# Design review: a nanobody against a RelE/ParE family toxin

The starting design is a 112-residue nanobody (VHH), modelled against the mainly helical face of a type II toxin-antitoxin system RelE/ParE family toxin from Pseudobutyrivibrio.

Target: MAYNLIVTDEMDKLLENCVNYILRKLKNEQASSHLLDEVEKIYDEIEDNPGIYPVSDDPFLAALTYHEAVLHGMNYKIIYKYDDETVYILGIYHDLENYVDKIQQLWGSLNGTLQLLTKLNEAKISIKDEGTISADDIEKKLGL

Starting binder: EVQLVESGGGLVQAGGSLRLSCVASGIVEDIRPDAWYRQPPGNERDWVATIKRRGNFKADSVKGRFTVSRDNAKNTLYLQMNSLEPEDTATYYCWDNDSDIWGQGTLVTVSS

Structure prediction before any mutation:
């Protein structure tokens, strides 16, 4: 069963920062392309079966039912959550980051975004099918 | 032998626009260029933009001004450059990751 996949604005920002760092500071074209290919692969996998990756071992993230998908051959992970119909991609972090603390600092904003996305999805408000769409775009469509 | 060929470069005044194209020549079945780079005079090559199936990505220095796109039917990669600045002066290259093939480059000169 295919799920709706929604990429949060925070995920878009974090991923583009990673790509900017790898390509502009490290000058590593192959690593950047590999990162992006692995992200797309994970999006495909969790869109098809969001239960394929485990709930986080961290007590805070586990209480929120956040899942962690590890990028193959890289020191990055994607944090996501899902409901019956929709996967929400919450962020991408390096393994050495204190990403639990960063998520805690953003919790109010992330939770508010998830609640808005859930309400939009439950209302079945038409969203143009152009692949992934950010939380900010949905808020603009709802006038919030 | 497969080559990536950039076109659309030229001289333009600051504030102007250009659209670059990148087409694979030769046996093209497995070649799908997906990235633009640029090399300013006397400097190292620097990343500009990349397009993937589920999104596109841009260097911070060109965000909001440049747009990468693809015409899959023509296997052509585009770079729409708006609000050009003298700092955008460079030779622009396209790149295909799977084959690690670079284009020959097209020169963009932005005058003040």
């Amino acid at each position: 069963m295919a799920y709706n996949l929604i990429v949060t604005d925070e995920m878009d920002k974090l991923l583009e920062n990673c790509v900017n760092y790898i390509l502009r500071k490290l000058k590593n074209e192959q690593a950047s392309s590999h990162l992006l290919d692995e992200v797309e692969k994970i999006y495909d996998e969790i869109e098809d079966n969001p239960g394929i990756y485990p709930v986080s071992d961290d007590p805070f993230l586990a209480a929120l039912t956040y899942h962690e998908a590890v990028l193959h051959g890289m020191n990055y992970k994607i944090i996501y959550k899902y409901d019956d119909e929709t996967v929400y991609i919450l962020g991408i972090y390096h393994d050495l980051e204190n990403y639990v603390d960063k998520i805690q600092q953003l919790w109010g904003s992330l939770n508010g975004t998830l609640q808005l996305l859930t309400k939009l999805n439950e209302a079945k408000i038409s969203i143009k099918d152009e692949g992934t769409i950010s939380a900010d775009d949905i808020e603009k469509k709802l006038g919030l | 032998e497969v080559q990536l060929v950039e076109s659309g470069g030229g001289l333009v005044q600051a504030g102007g626009s250009l659209r670059l194209s990148c087409v694979a020549s030769g046996i093209v079945e497995d070649i799908r260029p997906d990235a633009w780079y640029r090399q300013p005079p006397g400097n190292e090559r620097d990343w500009v933009a990349t397009i993937k199936r589920r999104g596109n990505f841009k260097a911070d220095s060109v965000k909001g001004r440049f747009t990468v796109s693809r015409d899959n039917a023509k296997n052509t990669l585009y770079l729409q450059m708006n609000s050009l600045e003298p700092e955008d002066t460079a030779t622009y290259y396209c790149w295909d990751n799977d084959s690690d093939i670079w284009g020959q480059g097209t020169l963009v000169t932005v005058s003040s």

Numbering is sequential along each chain rather than following an antibody scheme. All structures and outcomes here are computed, and none has been tested experimentally.

The binder's CDR2 places K52, R53 and R54 against the target's acidic D37, E40, D44 and E47. Binder F57 and framework W47 cover a largely nonpolar patch comprising target L15, V19, L23 and L36. The backbone of binder K58 hydrogen-bonds to target E16 and N20, framework D46 pairs with target R24 and K27, and CDR3 meets target E29, Q30 and S33.

Each step mutates the baseline, the best design so far.

## 1. T50V and R54P

When you put T50V and R54P into CDR2, predicted affinity falls sharply. V50 gains contact with target L36, but P54 gives up arginine's salt bridges to target D44 and E47 and its backbone hydrogen bond to E40. Proline has neither a charge nor a backbone NH, making it the likelier culprit.

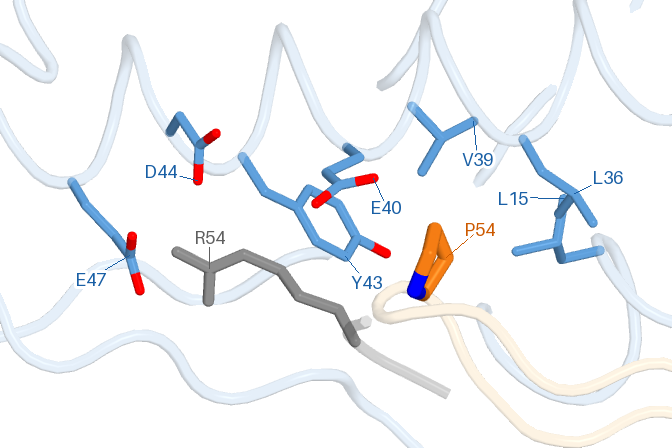
R54P near target E40, D44 and E47, with the old side chain gray, the new one orange and target residues blue. Throughout, dashed lines are the polar contacts of just the one model drawn; the text goes by what most predictions agree on, which may be fewer bonds.

## 2. G55T and N97R

Once G55T and N97R are introduced, the modelled interaction weakens greatly. In CDR3, R97 keeps the hydrogen bond to target S33 and adds a salt bridge to D37. T55 only grazes the target, while binder R53 loses its backbone bond to target E40. The CDR2 turn may need glycine's flexibility.

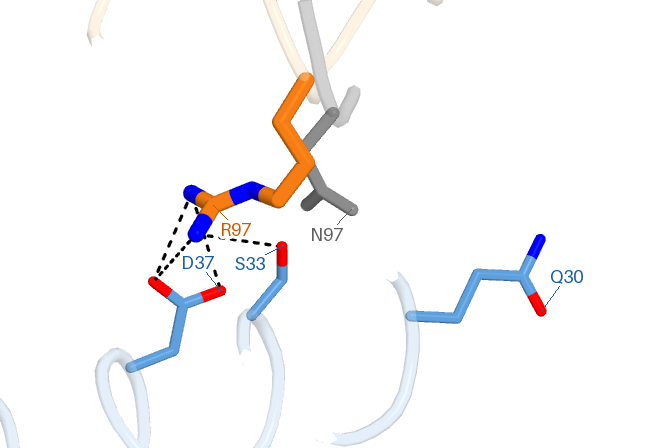
N97R with target Q30, S33 and D37.

## 3. R53N and R54T

Relative to the baseline, R53N and R54T make the predicted interaction much weaker. The variant cannot be placed reliably, so its contacts are unknown. Removing both positive charges facing target D44 and E47 plausibly leaves CDR2 without an anchor.

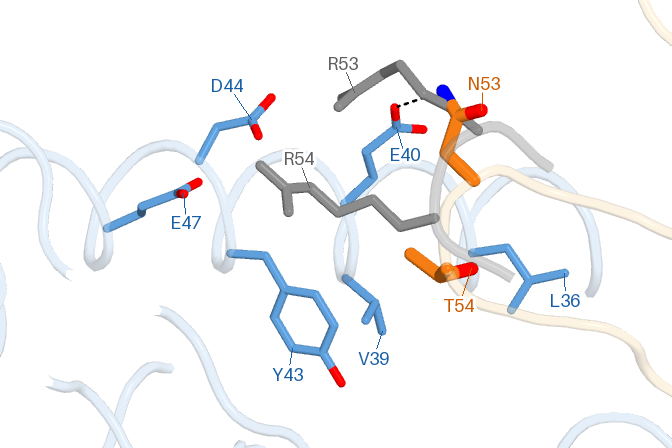
R53N and R54T with target E40, Y43, D44 and E47.

## 4. T50S and R53S

Due to T50S and R53S, the computed interaction is undermined. S53 hydrogen-bonds to target E40 but cannot replace the salt bridge to D44, and binder K52 loses its bridge to target D37. S50 gives up threonine's marginal contacts. Reduced charge pairing probably contributes.

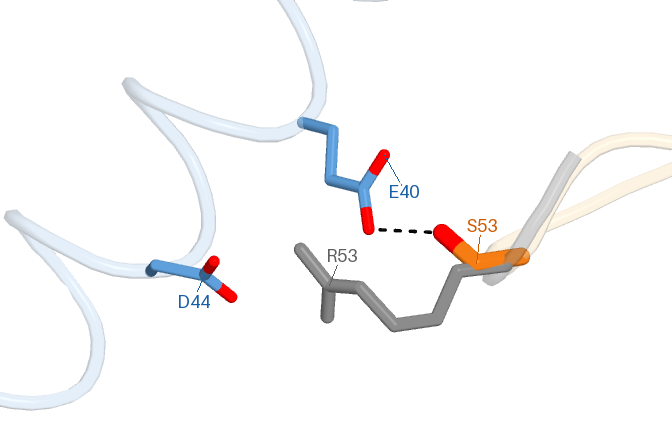
R53S with target E40 and D44.

## 5. R53K and N97S

The R53K and N97S variant is predicted to be about as able to bind as the baseline. K53 retains the salt bridge to target D44, though not the backbone bond to E40, and S97 still hydrogen-bonds to target S33. Each replacement seems to preserve the chemistry that matters, but neither is carried forward.

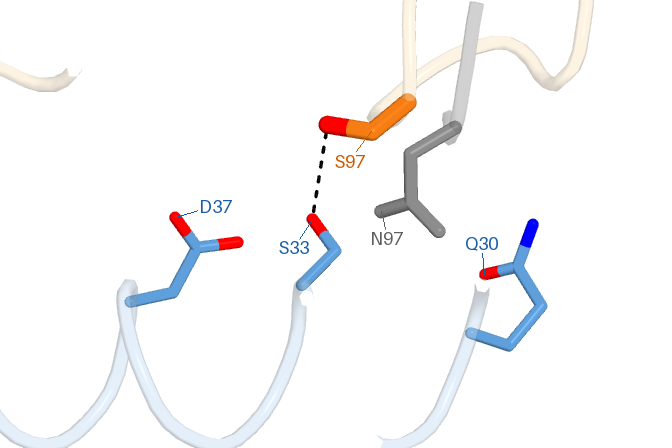
N97S with target Q30, S33 and D37.

## 6. F57I and N97R

With F57I and N97R in the binder, predicted affinity falls. I57 still touches target V19 and L36 but no longer reaches L15. R97 pairs with target D37, while binder K52 switches from that residue to target D12. The smaller isoleucine may fill the nonpolar patch less well than a ring does.

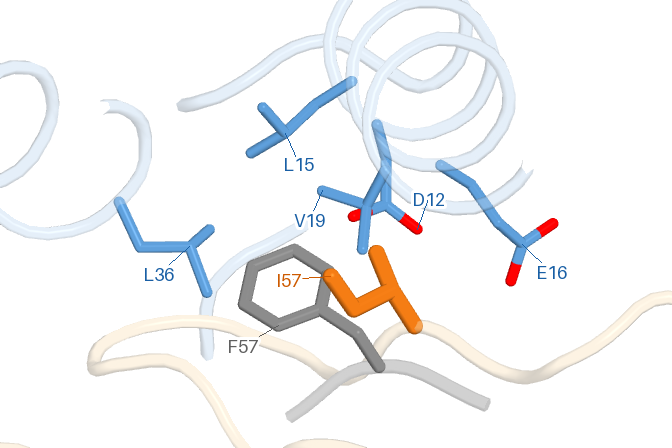
F57I with target L15, E16, V19 and L36.

## 7. R54E and F57Q

Once R54E and F57Q are introduced, the modelled interaction weakens severely. No dependable binding arrangement emerges. In the baseline's geometry, E54 would face like charges on target D44 and E47, and Q57 would put a polar amide on the nonpolar patch. Either could be damaging.

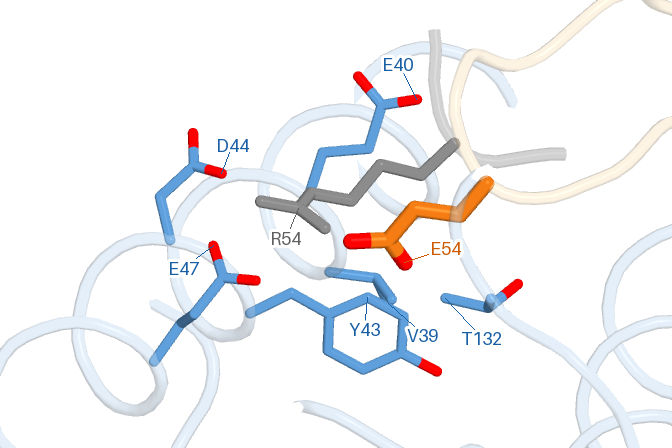
R54E, with the variant laid onto the earlier pose, near target E40, D44 and E47.

## 8. K58A and A59W

Relative to the baseline, K58A and A59W in CDR2 make the predicted interaction stronger. A58 keeps the backbone bonds to target E16 and N20, which need no lysine. W59 lies against target R24, offering a broad aromatic face where alanine offered a methyl group, and binder W47 gains a backbone bond to that arginine. A better-held R24 may explain the gain. Both mutations enter the baseline.

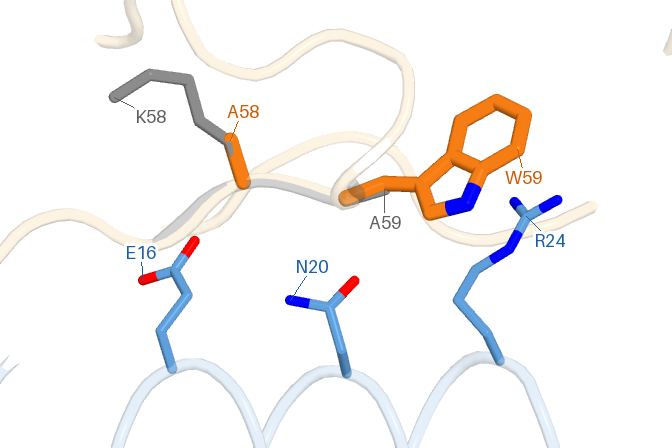
K58A and A59W with target E16, N20 and R24.

## 9. R54M and W59Y

Due to R54M and W59Y, the computed interaction is badly undermined. M54 lies along target L36, V39, E40 and Y43 but cannot form salt bridges to D44 and E47. Y59 keeps contact with target R24 and adds a hydrogen bond, although binder A58 and D60 lose backbone bonds to target E16 and N20, respectively. Nonpolar contact at 54 appears a poor substitute for charge.

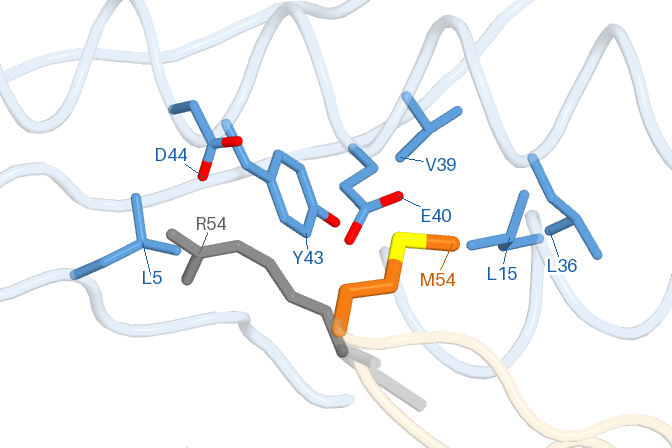
R54M with target L36, V39, E40, Y43 and D44.

## 10. N97R and S99R

The N97R and S99R variant is expected to bind about as well as the baseline. R97 trades the hydrogen bond to target S33 for a salt bridge to D37, while CDR3 position 99 has no lasting target contact before or after. The exchange may be roughly even, and the baseline stays.

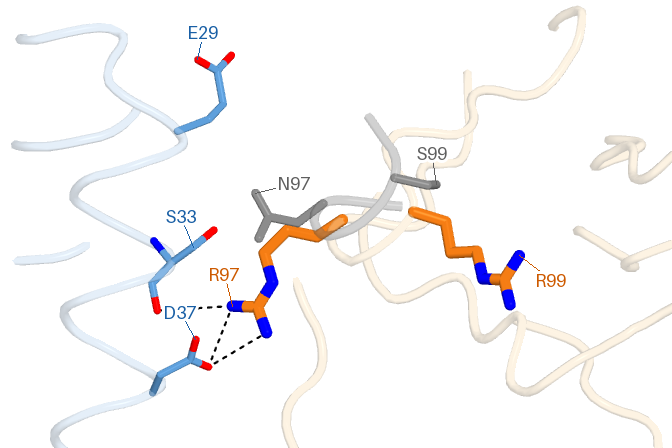
N97R and S99R with target E29, S33 and D37.

## 11. F57L and A58Q

When you put F57L and A58Q into the binder, predicted affinity drops steeply. L57 touches target L15 and L36 but misses V19, and Q58 loses the backbone bonds to target E16 and N20. Binder R53 and R54 also lose theirs to target E40, suggesting that the whole loop sits less well.

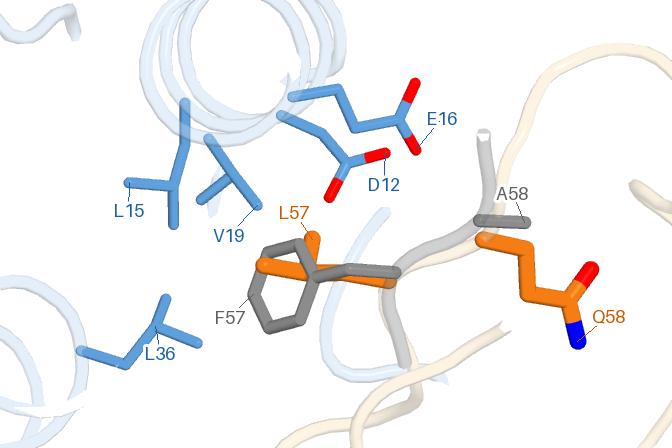
F57L and A58Q with target L15, E16, V19 and L36.

## 12. K52N and W59D

Once K52N and W59D are introduced, the modelled interaction weakens markedly. The binder's placement becomes uncertain. Asparagine would remove lysine's long chain from target L36 and its charge from the acidic region, while aspartate would remove the ring beside target R24. Their effects cannot be separated.

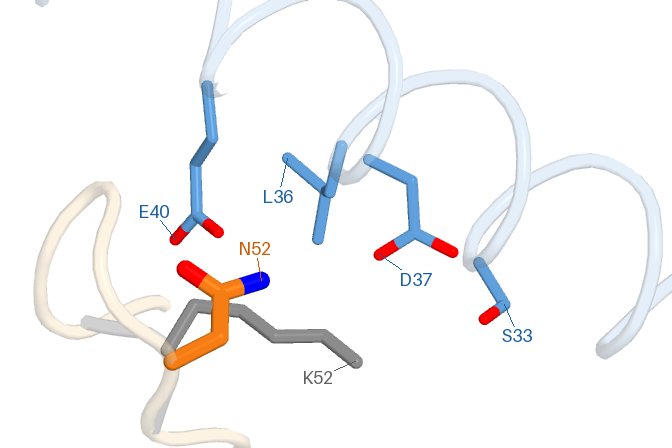
K52N, with the variant laid onto the earlier pose, near target L36, D37 and E40.

## 13. R53Y and N97T

Relative to the baseline, R53Y and N97T make the predicted interaction far weaker. Y53 loses the bonds to target E40 and D44 and finds no stable replacement. T97 merely brushes target S33, losing that hydrogen bond. As in step 4, an uncharged residue at 53 seems ill suited to its acidic surroundings.

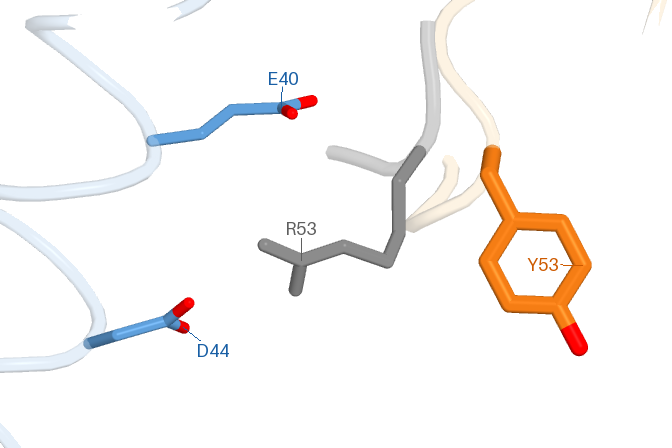
R53Y with target E40 and D44.

## 14. W59A and N97R

Due to W59A and N97R, the computed interaction is undermined. The binder shifts, with A59 touching target E16 instead of R24, and binder D46 and W47 each losing a contact with that arginine. R97 bonds to target Q30 and D37. Since step 10 tolerates R97, the missing tryptophan is the likelier cause.

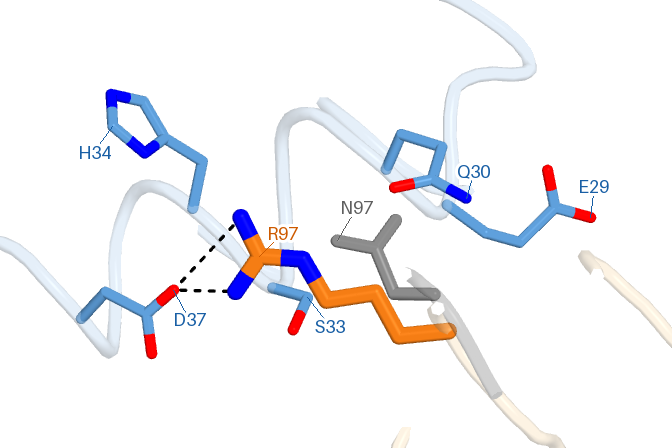
N97R with target Q30, S33 and D37.

## 15. F57V and W59A

The F57V and W59A variant is predicted to be less able to bind. V57 loses target L15 and V19 and only skims L36, while A59 again moves from target R24 to E16. The binder shifts, and its D46 loses the salt bridge to target K27. Both rings may help hold it in position.

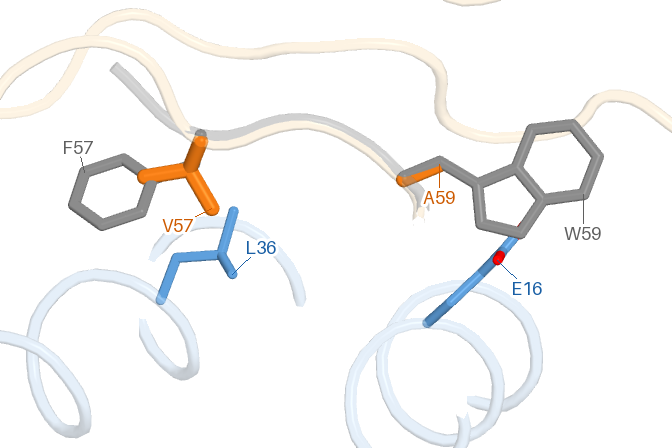
F57V and W59A with target E16 and L36, the old binder laid onto the new pose.

## 16. A58Y and N97R

With A58Y and N97R in the binder, predicted affinity rises. Y58 preserves the backbone bonds to target E16 and N20. R97 exchanges the hydrogen bond to target S33 for a salt bridge to D37, which binder K52 also regains. Step 10 forms the same bridges without a gain, so tyrosine may contribute, although its contacts do not show how. Both mutations are carried forward.

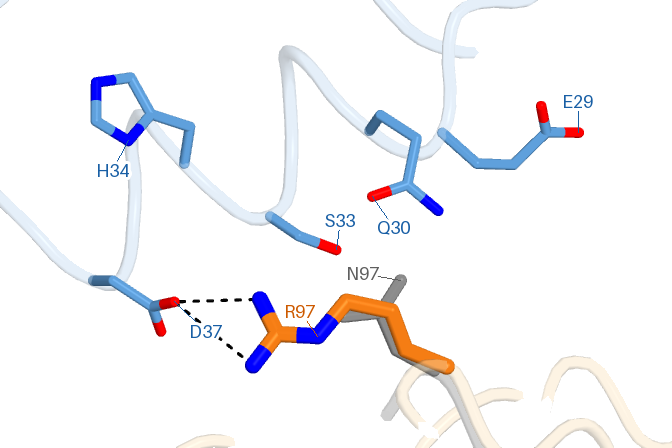
N97R with target Q30, S33 and D37.

## 17. V28I and D34M

Once V28I and D34M are introduced into CDR1, the modelled interaction strengthens. Neither position contacts the target consistently, before or after. Binder K52 gains a salt bridge to target E40, and binder D60 gains nonbonded contact with target N20. The effect is presumably indirect, perhaps through loop support or removal of a negative charge. Both mutations join the baseline.

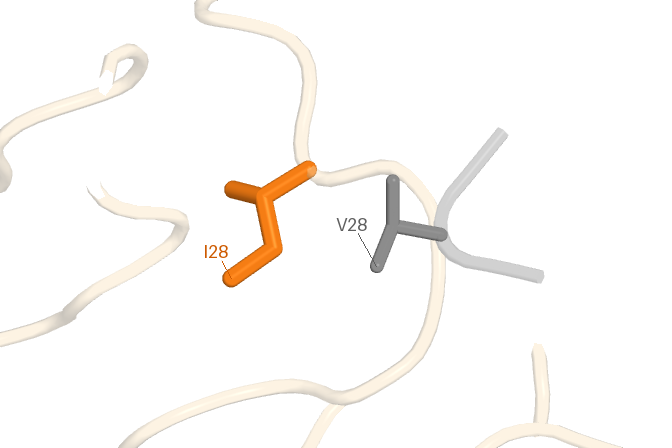
V28I, with the old binder laid onto the new pose and no target residue close enough to draw.

## 18. K52F and W59A

Relative to the baseline, K52F and W59A make the predicted interaction weaker. F52 still rests against target L36 and E40 but forfeits the salt bridges to D37 and E40. A59 stays beside target R24, yet binder D46 and W47 again each lose a contact with it. Both losses could matter.

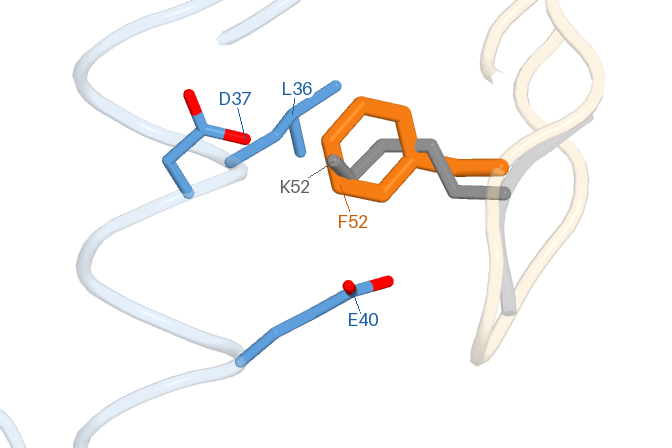
K52F with target L36, D37 and E40.

## The resulting design

The best design comes from step 17 and differs from the start by V28I, D34M, K58Y, A59W and N97R. It is predicted to bind far better than the starting nanobody, and its interface is modelled with confidence.

Final binder: EVQLVESGGGLVQAGGSLRLSCVASGIIEDIRPMAWYRQPPGNERDWVATIKRRGNFYWDSVKGRFTVSRDNAKNTLYLQMNSLEPEDTATYYCWDRDSDIWGQGTLVTVSS

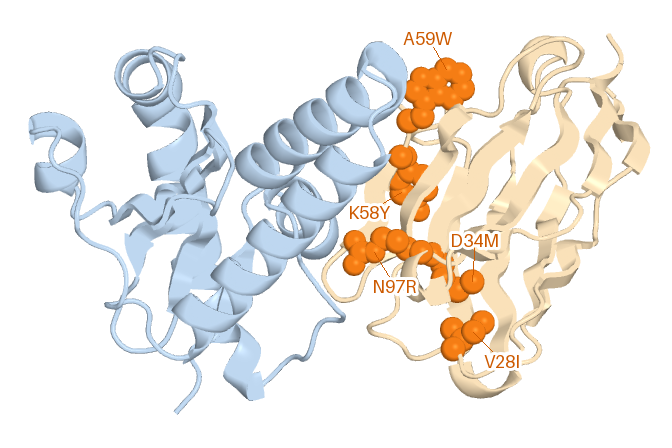
The final complex, with the target pale blue, the binder pale orange and side chains that differ from the start as orange spheres.

## What this target wants

The predictions favor positive charge against the target's D37, E40, D44 and E47: lysine at binder position 52, arginine or possibly lysine at 53, and arginine at 54. Arginine at binder 97 can also reach target D37, though it shows no clear benefit of its own.

They also favor aromatic rings, with binder F57 over target L15, V19 and L36, and binder W59 against target R24. Binder position 58 should preserve its backbone bonds to target E16 and N20, as lysine, alanine and tyrosine can. Framework D46, W47, D60 and K63 contact the same target region but remain untested, while I28 and M34 appear to help indirectly.

The predictions argue against neutral or acidic residues at binder 52 to 54, smaller side chains at 57 or 59, and, more tentatively, threonine in place of G55. Because every step changes a pair of residues, these preferences are inferences from the pattern of results.